# A nanobody against the chemotaxis protein CheY

The target is the chemotaxis protein CheY from a Candidatus Lokiarchaeota archaeon.

Target sequence: MILVSVFIVEDDKSIQTLYKKFLDLYGFEVAGTASNGEEAVQKFKAFERKPDIILMDHRMPVKDGLKATKEILSIEQNANIIFASADKTVKQEALKLGILGFLEKPFSLEVLIEYIKNMATHKHI

Starting nanobody, numbered sequentially rather than by an antibody scheme: QLQLVESGGGLVQAGGSMRLSCAASRNIIDYEVGWHRQAPGKQRELVAKIIYNLTRYADSVKGRFTISRDNTKNTVYLQMNSLKVEDTAVYYCAAYDFLSGEEYWGQGTQVTVSS

Predicted complex (target, then binder):
Amino acid sequence: MILVSVFIVEDDKSIQTLYKKFLDLYGFEVAGTASNGEEAVQKFKAFERKPDIILMDHRMPVKDGLKATKEILSIEQNANIIFASADKTVKQEALKLGILGFLEKPFSLEVLIEYIKNMATHKHI
Amino acid sequence: QLQLVESGGGLVQAGGSMRLSCAASRNIIDYEVGWHRQAPGKQRELVAKIIYNLTRYADSVKGRFTISRDNTKNTVYLQMNSLKVEDTAVYYCAAYDFLSGEEYWGQGTQVTVSS
Repeated sequence: MILVSVFIVEDDKSIQTLYKKFLDLYGFEVAGTASNGEEAVQKFKAFERKPDIILMDHRMPVKDGLKATKEILSIEQNANIIFASADKTVKQEALKLGILGFLEKPFSLEVLIEYIKNMATHKHI
Repeated sequence: QLQLVESGGGLVQAGGSMRLSCAASRNIIDYEVGWHRQAPGKQRELVAKIIYNLTRYADSVKGRFTISRDNTKNTVYLQMNSLKVEDTAVYYCAAYDFLSGEEYWGQGTQVTVSS
């Protein structure tokens, strides 16, 4: 059985840990984590098998989610990025970059899991 | 509940063009919307789909069909150019909500391509 893999890009380590535990519990593989947009881009380049989904937070040190998303999509046009932000003003920019989904913070872990499940089930990924 | 109404179908000569519309009863900006078709005696197949700025097409229609959306009108379009007899089918609009997992379908519109 092939698990849907998720790359977590989130600067808060407590949130990273919660995401990882919840994703593991619901049968998803955590392909890796990154704590800022620069680390995210570098790790994305290094994956031998690209993650099925990238969960991209926006506000991060060094390089924010919009910049990281733009760079990742320039490497892999078909990367499946779920962009997460409390900042509604960035939604239009993110949508123009070609993201697969947008989650407005705050959201529960259950909402996140259901969102990913529905994307995987619908065979978009 | 979301209602989808297709329009724009009809009879067209091979080589012609036609534009289908799928009007939604409410905002569908966060929905994946697709056009599917079913010819007599065949299974329903995906023709094109759109989510935000991402589009995908079946190989049989690439270069001839274009999917687009106008979110101010809650409407998704399928522009069909260089139509062939094998494009004859009932065309259905479908919308999928990744948050709820709910899927909605229109009643379909007939497209008939004559030689």

All structures and effects described here are computed predictions, and none has been confirmed by experiment.

## F98Q and L99W

The variant carrying F98Q and L99W, both in CDR3, is scored against the starting design, and its predicted binding is worse. Before the edits, binder Phe98 rests against target Tyr115, Asn118, Met119, His122 and His124 and makes a backbone hydrogen bond to Asn118, while binder Leu99 lies against Tyr115. The variant cannot be placed reliably, so its contacts are unknown. Losing the aromatic ring and crowding the adjacent position are both plausible causes, but they cannot be separated.

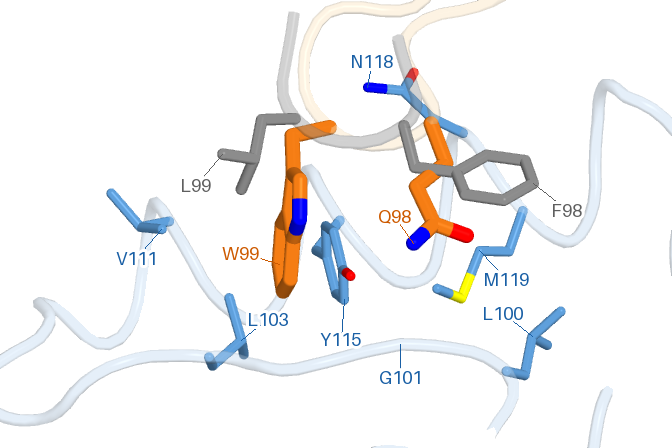
F98Q and L99W are overlaid on the earlier pose, with old side chains gray, new ones orange, and target residues, including Tyr115, Asn118 and Met119, blue. The close-ups each come from a single predicted structure, whose polar contacts are dashed; some don't hold up in repeat predictions, and the text doesn't count them.

## E32A and Y52F

Binding is next examined for E32A in CDR1 together with Y52F in CDR2, and the predicted result is a loss relative to the start. Binder Glu32 originally hydrogen-bonds to target His122 and His124, and binder Tyr52 covers target Leu95, Leu100 and Gly101. The edits remove a carboxylate and a hydroxyl, but no dependable pose emerges and neither can be blamed individually.

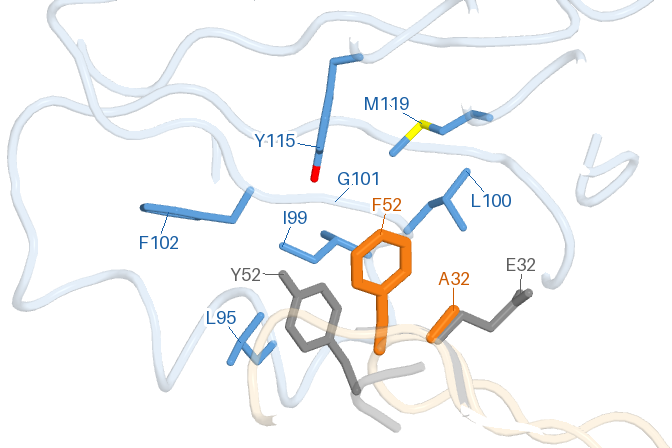
E32A and Y52F are overlaid on the earlier pose near target Leu95, Leu100, Gly101 and Met119.

## N53V

For the N53V variant, in CDR2, the computed verdict is beneficial, and it becomes the best design so far. Binder Asn53 only grazes target Leu95 and Lys96; valine does likewise and also brushes Gly98. Elsewhere, binder Glu32 gains a salt bridge to target Lys123, which also comes near the like-charged binder Lys49, and binder Glu32 and Phe98 lose contact with target His124. The gain may come from this rearrangement, since valine's own faint contacts explain little.

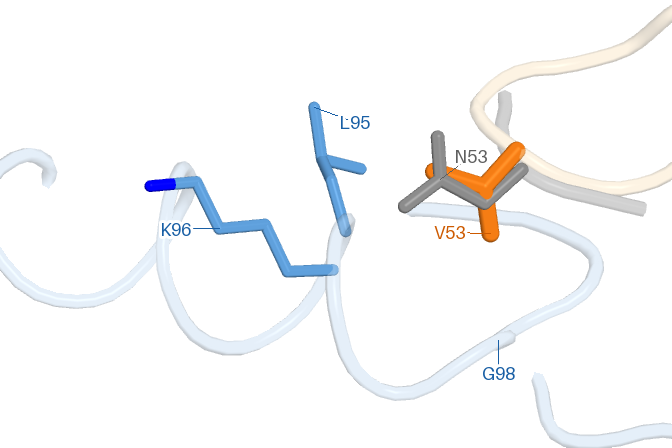
N53V is shown beside target Leu95, Lys96 and Gly98.

## I29T and L54R

In predicted binding, the variant combining I29T in CDR1 with L54R in CDR2 is greatly improved, and both edits are carried forward with N53V. Binder Ile29 skims target Gln92 and Leu95, whereas Thr29 has no lasting contact. Binder Leu54 lies against target Gly98 and Leu100. Arg54 still meets Leu100 and adds hydrogen bonds to target Asn80 and the backbone of Asn78, Ala79 and Gly98. Target Lys123 meanwhile parts from binder Glu32 and Lys49.

Loops often expose backbone carbonyls, which suit the spread of hydrogen-bond donors on arginine's guanidinium group. Arg54 is thus the likelier source of the gain, although this variant does not isolate it.

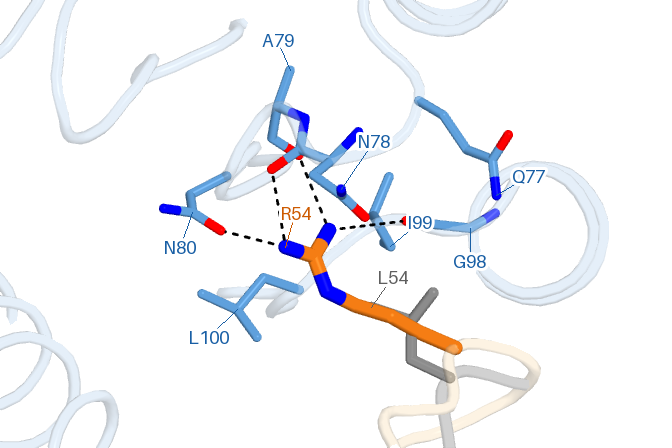
L54R is shown with target Asn78, Ala79, Asn80, Gly98 and Leu100.

## R54I

The R54I variant is compared with the best design so far, and its modelled binding is far worse. Isoleucine sits against target Gly98 and Leu100, much as leucine did, but its side chain cannot hydrogen-bond. Binder Val53 also loses its packing with target Lys96. Because Thr29 remains in the binder, this comparison shows that the arginine matters in itself.

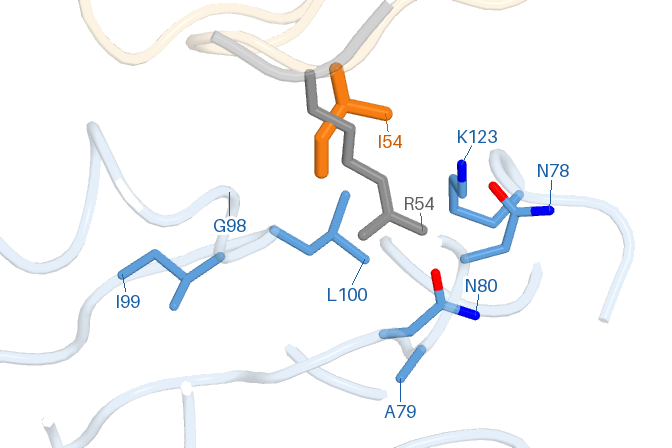
R54I is shown with target Asn80, Gly98 and Leu100.

## R54W and F98H

When binding is examined for R54W combined with F98H, the prediction is a large loss. The edits remove the hydrogen-bonding tip of binder Arg54 and put a smaller, more polar ring where binder Phe98 meets target Leu100, Tyr115 and Met119. The resulting pose is too uncertain to interpret, and either edit or both could be responsible.

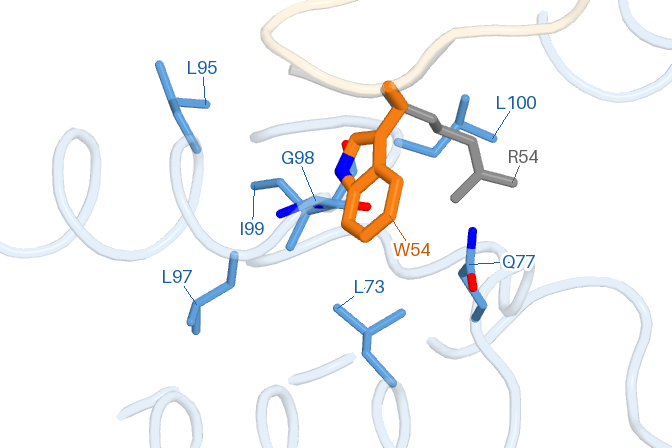
R54W is overlaid on the earlier pose near target Gln77, Gly98 and Leu100.

## R54Y

The computed verdict on the R54Y variant is strongly detrimental. Arginine links the target loops around Ala79 and Gly98, whereas the tyrosine variant finds no trustworthy placement. A rigid ring ending in a hydroxyl presumably cannot match arginine's flexible reach and array of donors.

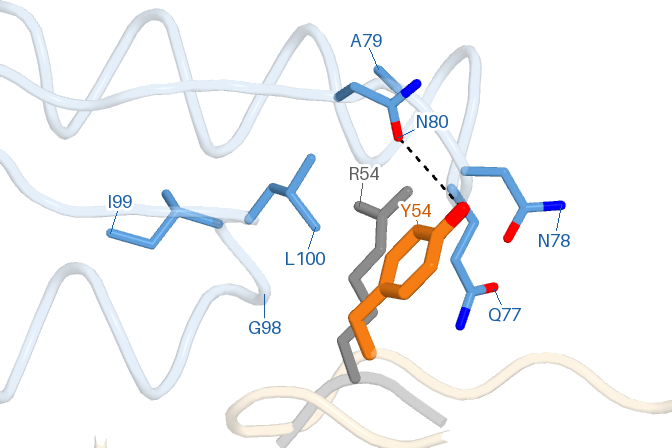
R54Y is shown among target Asn78, Ala79, Asn80 and Gly98.

## R54Q

In terms of binding, the R54Q variant is predicted to be severely impaired. Glutamine touches target Gly98 and keeps the hydrogen bond to its backbone, but loses the bonds to Asn78, Ala79 and Asn80 and the contact with Leu100. Binder Tyr96 also comes away from target Asn118. Polarity alone appears insufficient, probably because glutamine is too short to span the site.

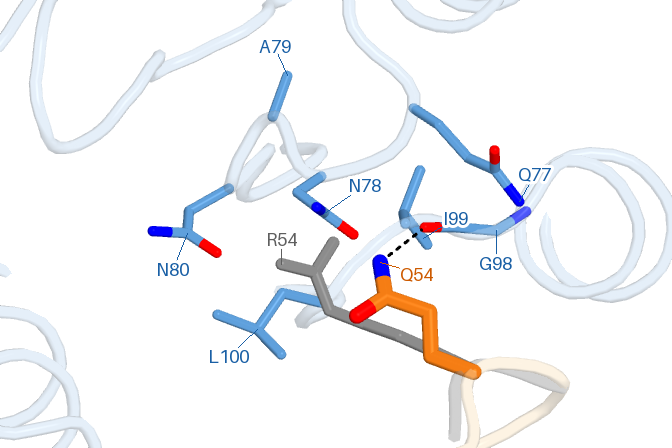
R54Q is shown with target Asn78, Ala79, Asn80 and Gly98.

## Y96R

Scored against the best design so far, the Y96R variant in CDR3 is expected to bind far worse. Binder Tyr96 lies against Asn118 and His122 on a target helix. Arginine stays against His122 and even hydrogen-bonds to it, but leaves Asn118, against which binder Phe98 now packs. The added bond seems a poor exchange for a flat ring, and a positive charge may be unwelcome on a helix that carries Lys123.

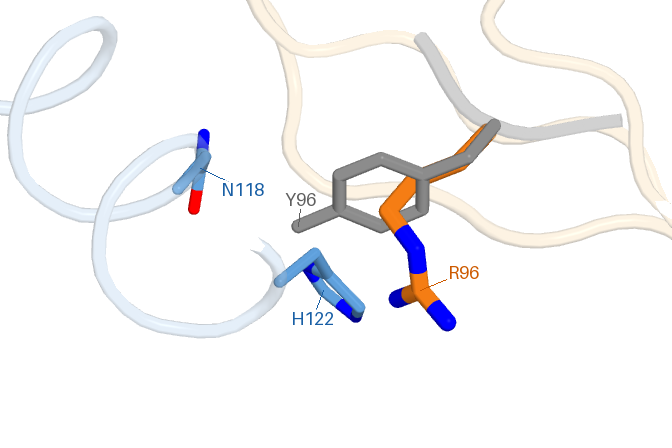
Y96R is shown beside target Asn118 and His122.

## R56L

Binding is examined for the R56L variant in CDR2, and the predicted result is approximate parity with the best design so far, so the edit is not kept. Binder Arg56 makes only glancing contact with target Lys123, and leucine has no persistent partner. Apparently neither contributes much, and removing the positive charge brings no clear benefit.

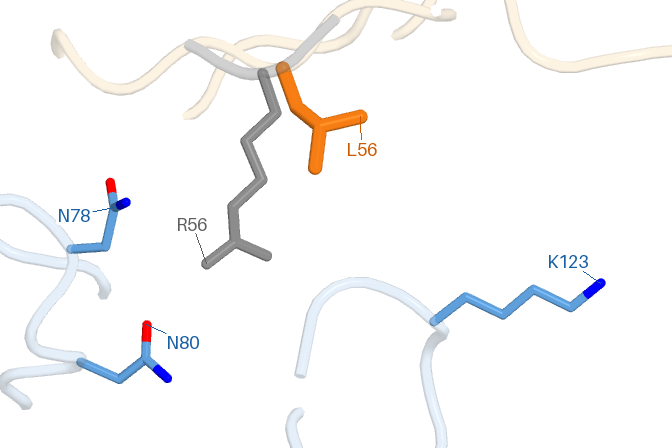
R56L is shown near target Asn78, Asn80 and Lys123.

## D30K

For the D30K variant in CDR1, the predicted effect is detrimental. Binder Asp30 forms a salt bridge with Lys91 on a target helix, whereas Lys30 makes no stable contact. Reversing the charge removes that attraction and may add repulsion, which plausibly accounts for the loss.

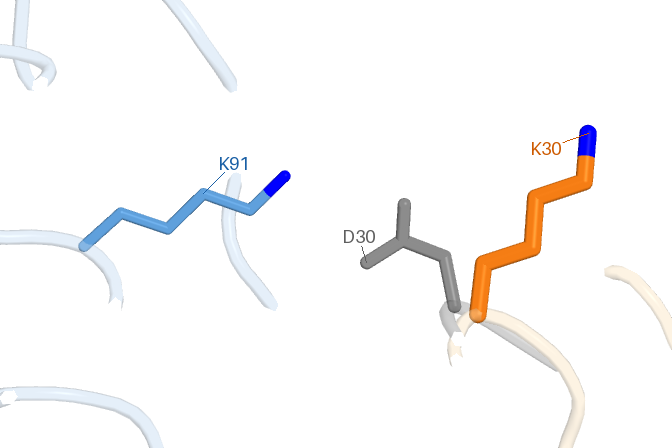
D30K is shown with target Lys91.

## L99E

In modelled binding, the L99E variant in CDR3 is impaired. Leucine and glutamate both lie against target Tyr115, so the contacts alone do not explain the result. One possibility is that glutamate pays to shed water beside the aromatic ring without gaining a charged partner.

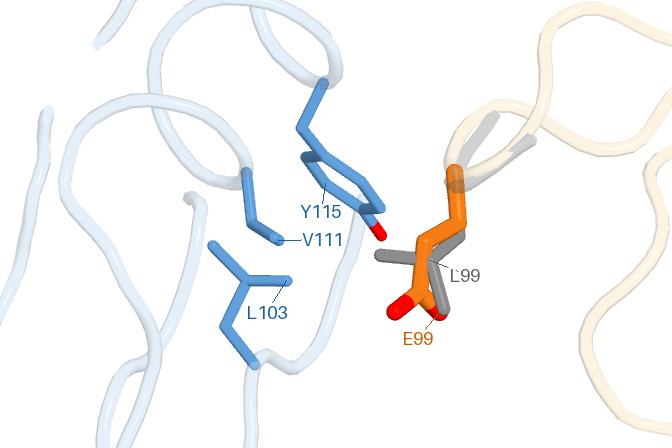
L99E is shown with target Leu103, Val111 and Tyr115.

## R56E

The R56E variant is scored against the best design so far. Its predicted binding is better, and the edit is carried forward. Where binder Arg56 only brushes target Lys123, Glu56 forms a salt bridge with it. Binder Glu32 regains its own bridge to that lysine and binder Phe98 packs against it, although the like-charged binder Lys49 is again close. Since leucine here makes little difference, the gain probably comes from adding a negative charge more than from removing a positive one.

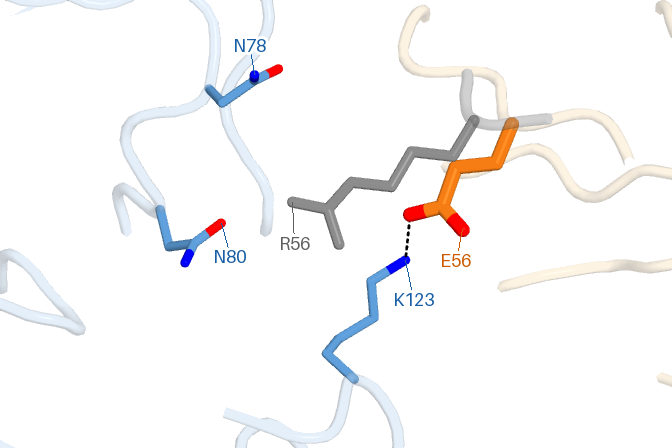
R56E is shown with target Asn78, Asn80 and Lys123.

## R54M

Examining binding for the R54M variant gives a large predicted loss. In the best design so far, binder Arg54 hydrogen-bonds to target Asn80 and the backbone of Ala79 and Gly98, while resting on Gly98 and Leu100. Methionine retains only the packing against Gly98, and a new contact between binder Ile51 and target Leu100 does not compensate. Length and flexibility seem inadequate without a hydrogen-bonding tip.

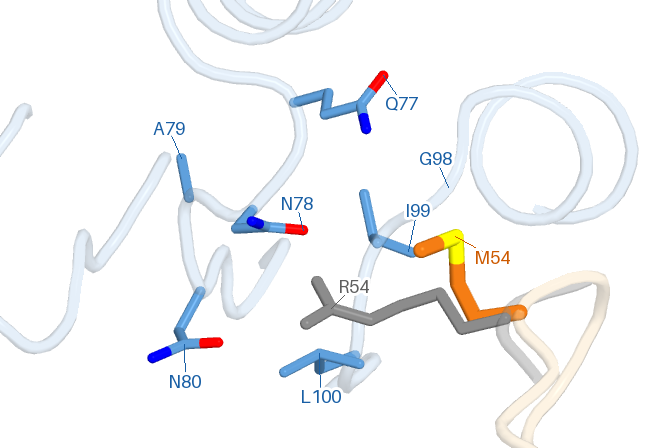
R54M is shown with target Ala79, Asn80, Gly98 and Leu100.

## Y52V

The computed verdict on the Y52V variant in CDR2 is strongly detrimental. Binder Tyr52 spans target Leu95, Leu100 and Gly101, while valine reaches only Leu95. Binder Arg54 gains packing against target Asn78, but binder Val53 leaves target Lys96, and binder Glu32 and Lys49 part from target Lys123. The broad ring probably both covers this nonpolar patch and helps seat the rest of the nanobody.

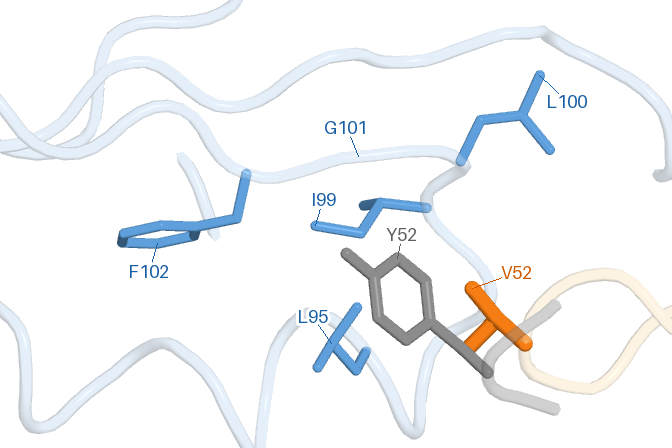
Y52V is shown beside target Leu95, Leu100 and Gly101.

## R54Q on the R56E background

In predicted binding, the R54Q variant that also carries Glu56 is severely impaired. Glutamine again touches target Gly98 and bonds to its backbone, giving up Ala79, Asn80 and Leu100. The added charge pairing at binder position 56 does not appear to make the arginine dispensable.

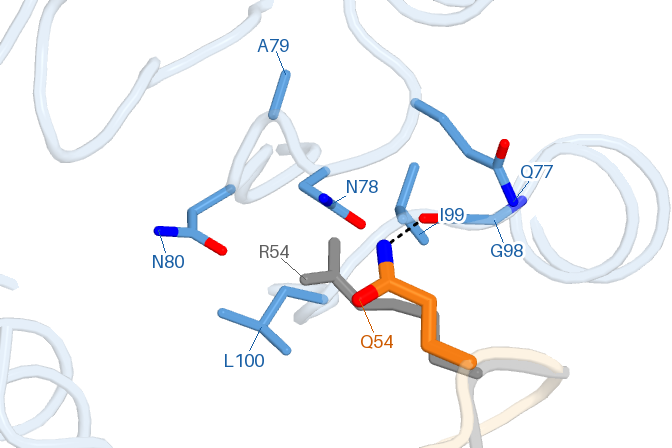
R54Q is shown among target Ala79, Asn80, Gly98 and Leu100.

## The design carrying I29T, N53V, L54R and R56E

The best design overall carries I29T, N53V, L54R and R56E. It is predicted to bind far better than the start, and its interface is modelled with confidence.

Final sequence: QLQLVESGGGLVQAGGSMRLSCAASRNITDYEVGWHRQAPGKQRELVAKIIYVRTEYADSVKGRFTISRDNTKNTVYLQMNSLKVEDTAVYYCAAYDFLSGEEYWGQGTQVTVSS

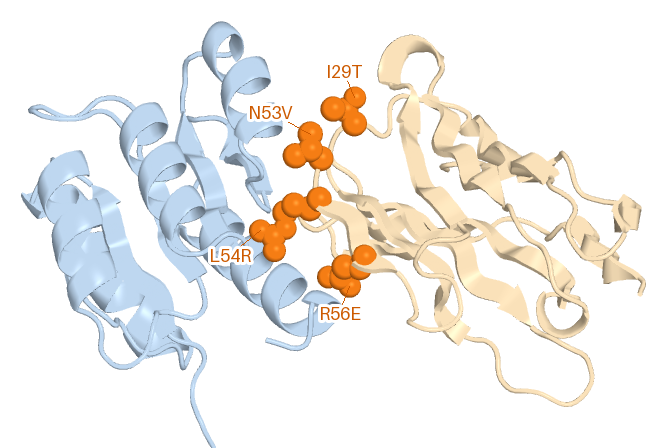
The whole final complex is shown with the target pale blue, the binder pale orange, and side chains that differ from the start as orange spheres.

The predictions most consistently favor arginine at binder position 54, where it hydrogen-bonds to target Asn80 and the backbone of the neighboring loops. Isoleucine, methionine, glutamine and tyrosine all fall far short. They also favor aromatic rings at binder position 52, across target Leu95, Leu100 and Gly101, and at position 96, against target Asn118 and His122. Nonpolar binder residues Phe98 and Leu99 suit the target helix around Tyr115, although Phe98 is never edited alone.

Acidic side chains are favored opposite the target's lysines: binder Asp30 at Lys91, and binder Glu56 at Lys123, where Glu32 also pairs but is not tested separately. Binder Val53 is preferred to asparagine, perhaps indirectly, while the contribution of Thr29 is unresolved. The predictions argue against replacing Arg54, shrinking Tyr52, placing a positive charge at position 30 or 96, or setting a carboxylate against target Tyr115.